# Mutating a minibinder against a bacterial NodB homology domain

The target was a bacterial NodB homology domain-containing protein.

Target sequence: MGAWRALRELSVTFAGADVRVLCYHSVRSRARFAAHMDTVAEQGYTVISLPELTGWLSGAVPCPASAVLLTFDGGYGDQLENAAPVLDGLKFPATFFPTSGDLDDPGNPISRRDLTALVAAGHTIGCHTHTHPDLTTLSPEALECEVIGSKAALEDALGRAIDAFCYPYGVRNPAVVSAVRRAGFSVAFTIDLGGVDRRDDPYQLNRIAVLGEPSPAEFSSYLAGTRLVSGALLGWWKIRERRIG

Its site combined an N-terminal helix bearing W4, a histidine- and tyrosine-rich region around H25, H132 and Y169, and a largely nonpolar stretch including L211 and W236. The binder was a helical protein of 94 residues.

Starting binder sequence: SALERLRDLFKQSLKEMDDEDNEDVKELLKMALEIVQDEIDDKEKGLKFDKKKTLKKKNAFQDKYEEYKEKHKDNEDIRKFILFLKENVFMIGK

Modelled complex:
């Protein structure tokens, strides 16, 4: 009989982690996104900025209780249409990770002008490489181009330092992590499921991917530090258990 | 690759379904398989990920997922399987 009837669910917990870093891609419904942000506010979470996160990880500032960092990957136009107005209305800072290869592409859903406007609104821009490749497949020269070159291109376009990096597909090996560190980023994010603790490697920070449009109840459980996942392809998703000590 | 293993799992699951299996589950599985196969085909051709095209298909999947999640909320096997489909569909291209 079909294996589809034998699937298991696993509850992954990260309730003891200091920070929840949410990862959005497409935000097709403003109303659903607003409901997520209302849940953050109603449950007493503090939305922190990227500089607050980096300051905490370096030991320069304390982290508020129940901290949330909001991140957006992939440069989808609906992030501007549906997420940014909600964030601005609540005064929630967020971090957006464009690729530098799309800056001068007339088909780019998020333009250079849009990135400047996001910064003016109090948001942060991070770096998501030049072309969004699997970095582990690149020669050393191509890796440097994708990491250092993209950082430089974004800094030139925005006139500001770019301190955060996001690995395409969450995929990296030690050489890739080393290249990101050498490029001068302060932090780098994966898509491995989990929260962030102060003891974590700042160049391999976990996130909680917001996949599709979870209900308010499902979203609330992410903030509380738990998520149900299918166990069948757990290796596809790198899942990190909560650390104690 | 992880995409090819996912595609093969979806294909095998569809082959194992018969006329007595739930048609809503079959529909979602076929939609998910199409999205996975498109991504594999695009990567083999060296094509840049087409966010708009893929997003349209993912949005259609999401609409059916939400409908069937509510319709089948008391059927644990269906709920678990369609959750598995949703999670993997929305990880594609990340």
């Amino acid at each position: 009989m079909g294996a589809w009837r034998a699937l298991r669910e696993l509850s992954v917990t990260f309730a003891g982690a200091d920070v929840r870093v949410l990862c959005y891609h497409s935000v097709r419904s403003r109303a659903r996104f607003a409901a997520h942000m209302d849940t953050v506010a109603e449950q007493g979470y503090t939305v922190i900025s990227l500089p607050e996160l980096t300051g905490w990880l370096s030991g320069a500032v304390p982290c508020p209780a129940s901290a949330v960092l909001l991140t957006f990957d992939g440069g989808y136009g609906d992030q501007l249409e549906n997420a940014a107005p909600v964030l601005d209305g609540l005064k929630f800072p967020a971090t957006f990770f464009p690729t530098s290869g799309d800056l001068d592409d007339p088909g780019n859903p998020i333009s250079r002008r849009d990135l400047t406007a996001l910064v003016a609104a109090g948001h942060t821009i991070g770096c998501h490489t030049h072309t969004h490749p699997d970095l582990t497949t690149l020669s050393p020269e191509a890796l440097e181009c994708e990491v250092i070159g993209s950082k430089a291109a974004l800094e030139d376009a925005l006139g500001r330092a770019i301190d955060a990096f996001c690995y395409p597909y969450g995929v990296r090996n030690p050489a890739v992590v080393s290249a990101v560190r050498r490029a001068g980023f302060s932090v780098a994010f994966t898509i491995d499921l989990g929260g962030v603790d102060r003891r974590d490697d700042p160049y391999q920070l976990n996130r909680i991917a917001v996949l599709g449009e979870p209900s308010p109840a499902e979203f609330s459980s992410y903030l509380a530090g738990t998520r149900l996942v299918s166990g069948a392809l757990l290796g596809w998703w790198k899942i990190r258990e909560r650390r104690i000590g | 690759s992880a995409l090819e293993r996912l595609r093969d799992l979806f294909k095998q699951s569809l082959k194992e379904m018969d006329d007595e299996d739930n048609e809503d589950v079959k529909e979602l599985l076929k939609m998910a398989l199409e999205i996975v196969q498109d991504e594999i085909d695009d990567k083999e051709k060296g094509l840049k990920f087409d966010k708009k095209k893929t997003l349209k298909k993912k949005n259609a999947f999401q609409d059916k997922y939400e409908e069937y999640k509510e319709k089948h909320k008391d059927n644990e096997d269906i709920r678990k399987f369609i959750l598995f489909l949703k999670e993997n569909v929305f990880m594609i291209g990340k």

All structures and binding effects described here were computed, not measured in a laboratory. Mutations always refer to the binder, and each mutant was compared with the working design, the best one up to that point.

## 1. E16L and N88F

In silico, E16L with N88F lowered affinity sharply. Binder E16, in helix 1, had hydrogen-bonded to the backbone of target A3, which a leucine side chain cannot do. N88, in helix 4, had only grazed target L233 and W236. The mutant had no reliable pose, leaving the cause uncertain.

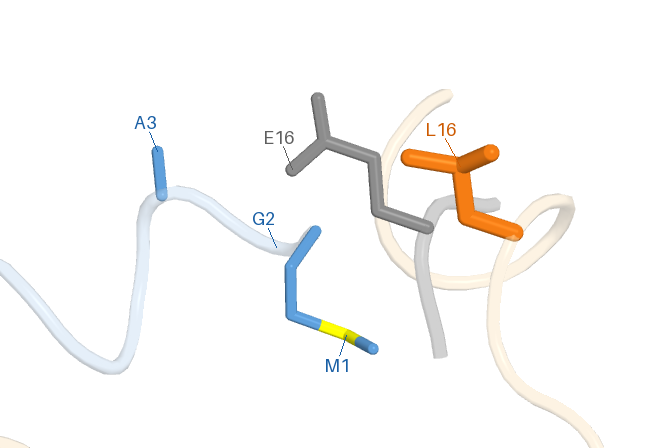
E16L overlaid on the earlier pose near target M1, G2 and A3, with the old side chain gray, the new one orange and target residues blue. Here and below, any dashes link polar atoms that lie close in one sampled model; the discussion ignores those that don't recur across predictions.

## 2. K69F and E87K

Bearing K69F and E87K, the binder was predicted to bind far less strongly. K69, in helix 3, had formed a salt bridge with target E218, which phenylalanine cannot maintain. The charge reversal at 87 altered a residue lying against target L211. No convincing pose emerged.

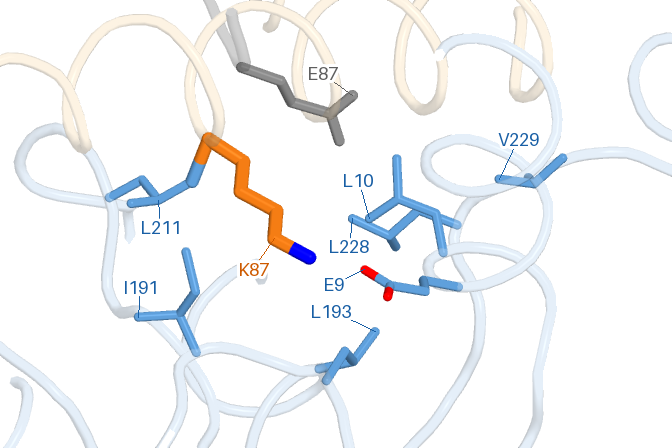
E87K near target I191, L211 and V229.

## 3. M17Y and K43H

M17Y with K43H gave a predicted hit comparable to the working design. Tyrosine at loop position 17 rested on target W4, as methionine had, while binder I78 lost contact with that ring. In helix 2, histidine gave up K43's faint contact with target Y169. The starting design stayed.

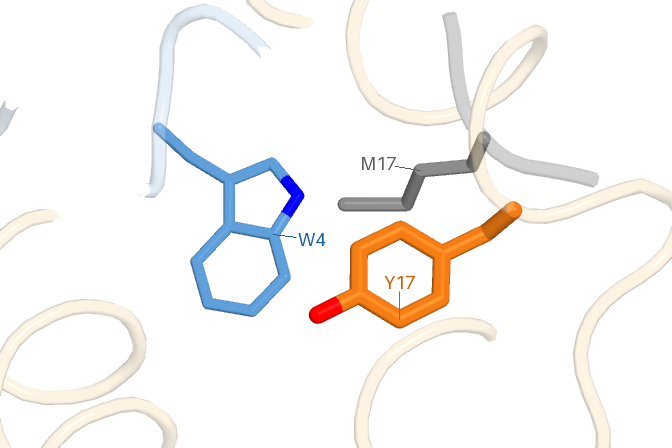
M17Y beside target W4.

## 4. K43H, K58E and N88Q

Together, K43H, K58E and N88Q were predicted to make a better binder, and this mutant became the working design. Neither H43 nor E58 touched the target steadily, and Q88 only brushed target W236. The contacts did not explain the gain.

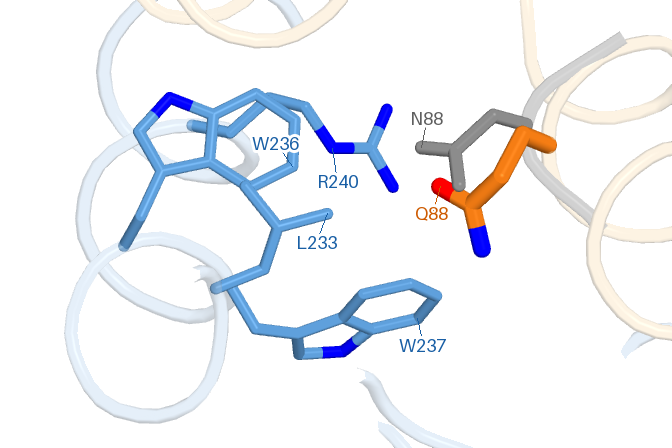
N88Q near target L233, W236, W237 and R240.

## 5. L55T and K80E

Adding L55T and K80E made predicted binding much weaker. Binder L55 had leaned on target Y76, and K80 on target L7. Both replacements offer less nonpolar surface, a possible cause, although there was no dependable pose to inspect.

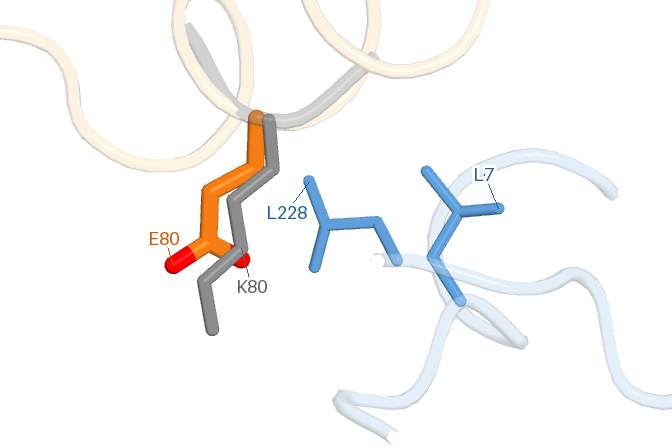
K80E overlaid on the earlier pose near target L7 and L228.

## 6. A2N, K52D and N59R

With A2N, K52D and N59R, computed affinity was far lower. Asparagine lost A2's contact with target I244, and position 52 remained out of contact. Binder N59 had hydrogen-bonded through its backbone to target R28. Arginine lost that bond and placed a positive charge beside R28, plausibly causing repulsion.

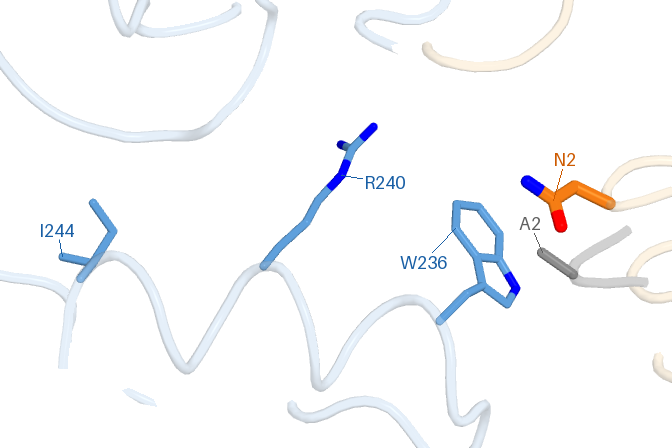
A2N near target W236, R240 and I244.

## 7. A2F, E66K and D77T

In silico, A2F, E66K and D77T greatly reduced affinity. Binder E66 had paired with target R32, so lysine replaced an attractive charge with a repulsive one. A2 had touched target I244, while D77 had scarcely reached target W4. Without a credible pose, any crowding by phenylalanine remained conjecture.

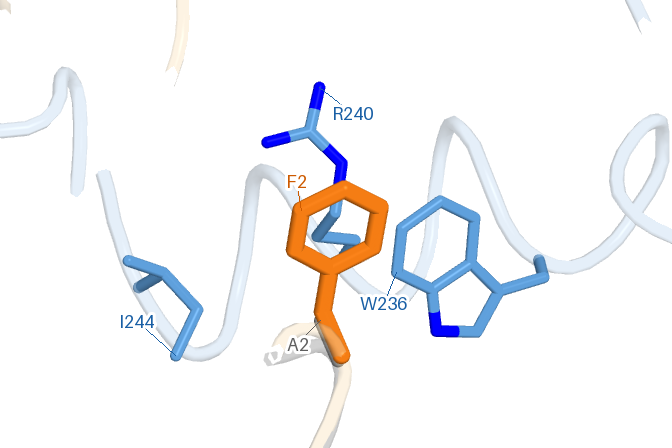
A2F overlaid on the earlier pose near target W236, R240 and I244.

## 8. L3R and K94N

Carrying L3R and K94N, the binder was expected to bind much less strongly. The pose shifted, and R3 hydrogen-bonded to target Y169, where L3 had lacked a steady partner. Terminal K94 had packed on target H25 and bonded backbone to backbone with Y169. N94 instead made backbone bonds to target H128 and H132. The new bonds perhaps failed to offset lost packing, including binder F84's against target L233.

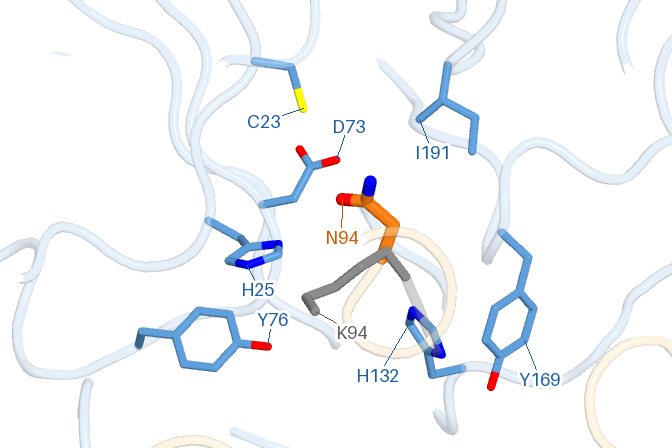
K94N among target H25, H132, Y169 and I191.

## 9. K51N and K80L

K51N with K80L gave a weaker predicted hit than the working design. Binder K51 had bonded to the backbone of target G74, packed on Y76 and formed a salt bridge with D102. Shorter, neutral asparagine did none of this. In the shifted pose, L80 extended its contact from target L7 to R8 and E9, apparently without compensating.

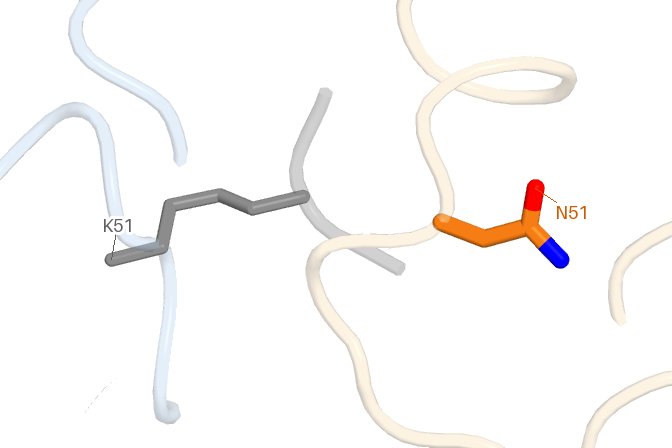
K51N with the old binder overlaid on the new pose, and no target residue near enough to draw.

## 10. E16M, N59Q and F81Y

E16M, N59Q and F81Y were predicted to leave a far poorer binder. M16 settled against target A3, which E16 had only skimmed in this working design, and Y81 preserved F81's contacts with target W4 and L7. However, Q59 barely reached target R28, and binder D63 lost its salt bridge to that arginine. Loosening around R28 may explain the decline.

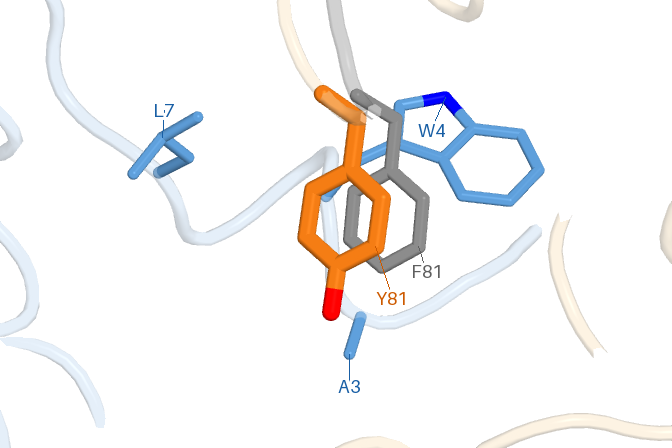
F81Y beside target A3, W4 and L7.

## 11. K69R, L83M and E87Y

Introducing K69R, L83M and E87Y substantially weakened predicted binding. Binder K69 had paired with target E218, L83 had rested on L228, and E87 had touched L211 while hydrogen-bonding to Y222. The first two mutations were conservative, whereas the third exchanged an acid for a bulky ring. No trustworthy pose was available to distinguish their effects.

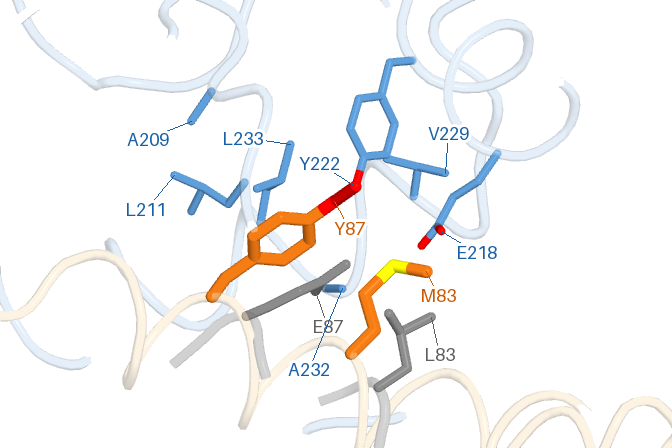
E87Y and L83M near target L211, Y222, V229 and L233.

## 12. M17W, I78W and E87Y

The M17W, I78W and E87Y mutant had much lower computed affinity. As the pose shifted, W17 gained contact with target W4 while W78 lost it. Y87 kept its predecessor's partners and also reached target L233, but binder F84 left target S230 and L233. The added bulk may have displaced existing packing.

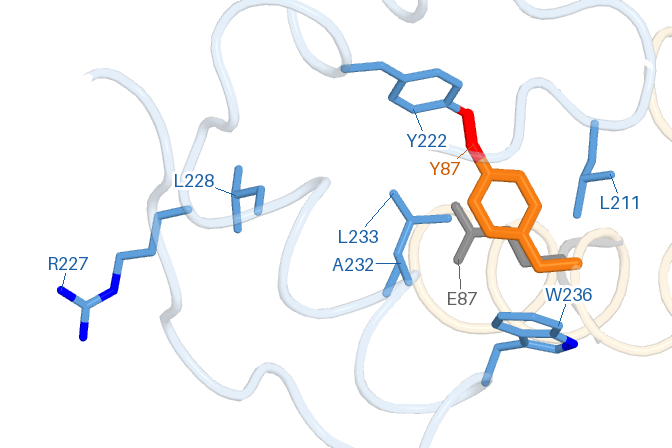
E87Y near target L211, Y222 and L233.

## 13. A2V and K52E

In silico, A2V with K52E raised affinity, and both were carried forward. The pose shifted, and position 2 left target I244. Valine packed on target D134, Y169 and V171, with a backbone hydrogen bond to D134. Binder S1, L3 and E39 also engaged this patch. A compact nonpolar side chain seemed to suit it, although E52, still out of contact, could have contributed indirectly.

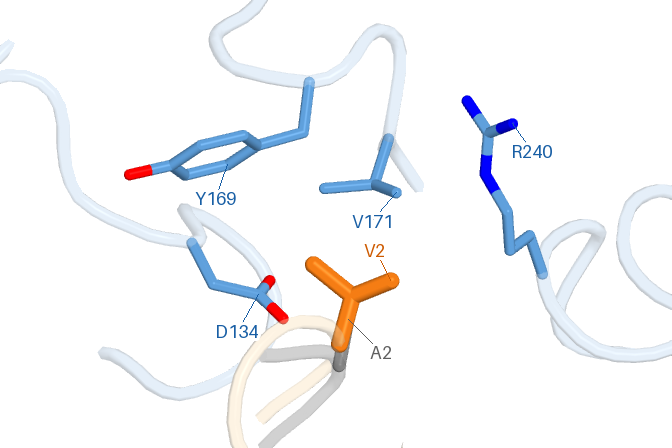
A2V near target D134, Y169 and V171, with the old binder overlaid on the new pose.

## 14. D77W, L83N and F84E

With D77W, L83N and F84E, the binder was modelled to bind less strongly. W77 kept contact with target R5, bonded to its backbone and reached W4. However, N83 lost L83's contact with target V229, and E84 gave up F84's contact with L7, despite bonding to the backbone of A232. Polar groups probably suited these nonpolar neighbours poorly.

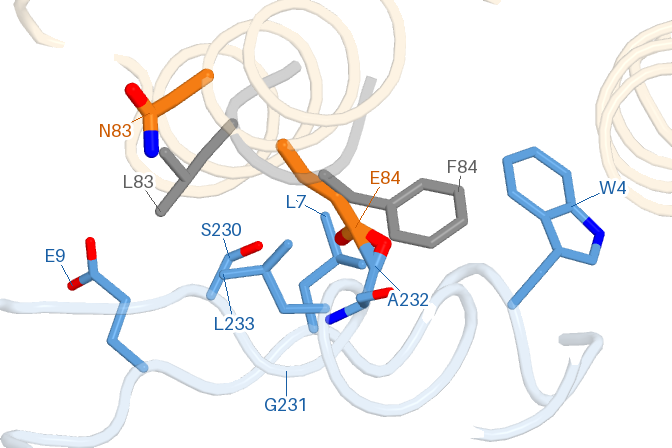
F84E and L83N near target L7, S230 and A232.

## 15. V2A and H43K

V2A with H43K gave a far weaker predicted hit. Alanine lost valine's hold on target D134, Y169 and V171, merely grazing W236. In the working design, binder H43 had come to hydrogen-bond with target Y169 and the backbone of H132, and lysine kept neither bond. These reversions suggested that this patch mattered, without separating the two positions.

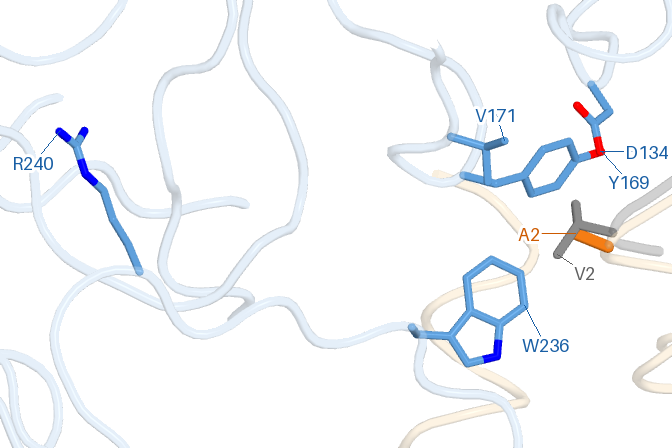
V2A near target D134, Y169, V171 and W236.

## 16. K51R and K80Y

K51R and K80Y were predicted to leave binding essentially unchanged, so the working design stayed. Arginine preserved the bond to target G74's backbone and the salt bridge with D102, consistent with a preference for a long, positive side chain. Y80 added target R8 to its contacts with L7 and E9, without evident net benefit.

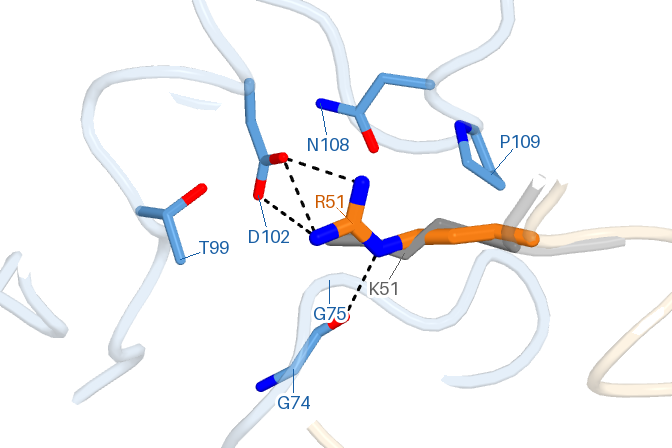
K51R near target G74, D102 and P109.

## 17. F90H and K94I

Adding F90H and K94I made predicted binding tighter, and both were kept. Binder F90 had packed on target C23, H25, A209 and L211. Histidine retained H25 and L211, reached G212 and hydrogen-bonded to H25. Position 94 left target G74, and isoleucine packed on C23, H25 and I191, its backbone bonding to target H128 and H132. The pair appeared to divide the work, with H90 supplying a polar ring and I94 taking over nonpolar contact with C23.

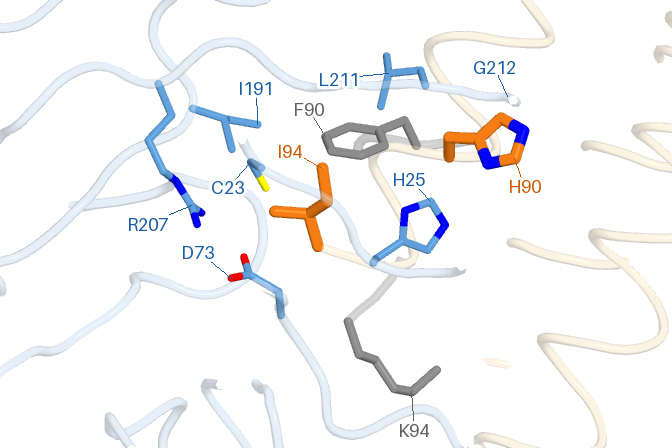
K94I and F90H near target C23, H25, I191 and L211.

## The final design and the target's preferences

Mutant 17 was the best overall, carrying A2V, K43H, K52E, K58E, N88Q, F90H and K94I. It was predicted to bind far better than the starting design, with a confidently modelled interface.

Final binder sequence: SVLERLRDLFKQSLKEMDDEDNEDVKELLKMALEIVQDEIDDHEKGLKFDKEKTLKKENAFQDKYEEYKEKHKDNEDIRKFILFLKEQVHMIGI

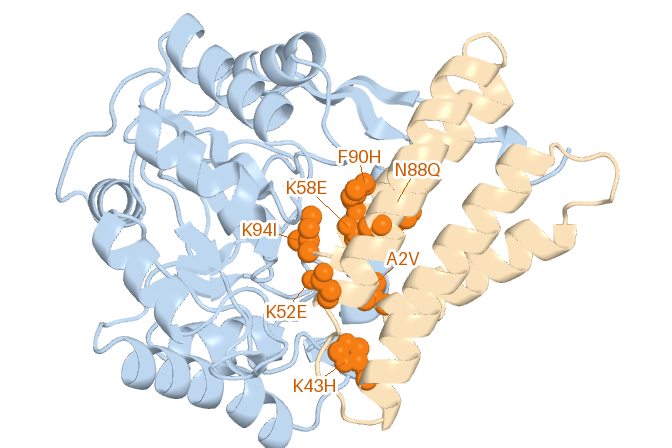
The final complex, with the target pale blue, the binder pale orange and side chains differing from the start as orange spheres.

Because mutations came in groups, individual preferences remained inferences. Around target Y169, the predictions favored compact, nonpolar binder V2, supported by hydrogen bonds from E39 and H43. Around target H25, they favored hydrogen-bonding E58 and H90 beside hydrophobic I94.

Elsewhere, they favored a long, positive side chain at binder 51 facing target D102, and N59 with acidic D63 facing target R28. Nonpolar binder L55, I78, F81, F84 and M91 supplied packing, while E87 lay against target L211 and bonded to S230.

The predictions argued against positive charge facing target R28 or R32, polar replacements at binder 83 and 84, and added bulk at 78 and 87. Extra contacts tended not to help when established ones were lost in exchange.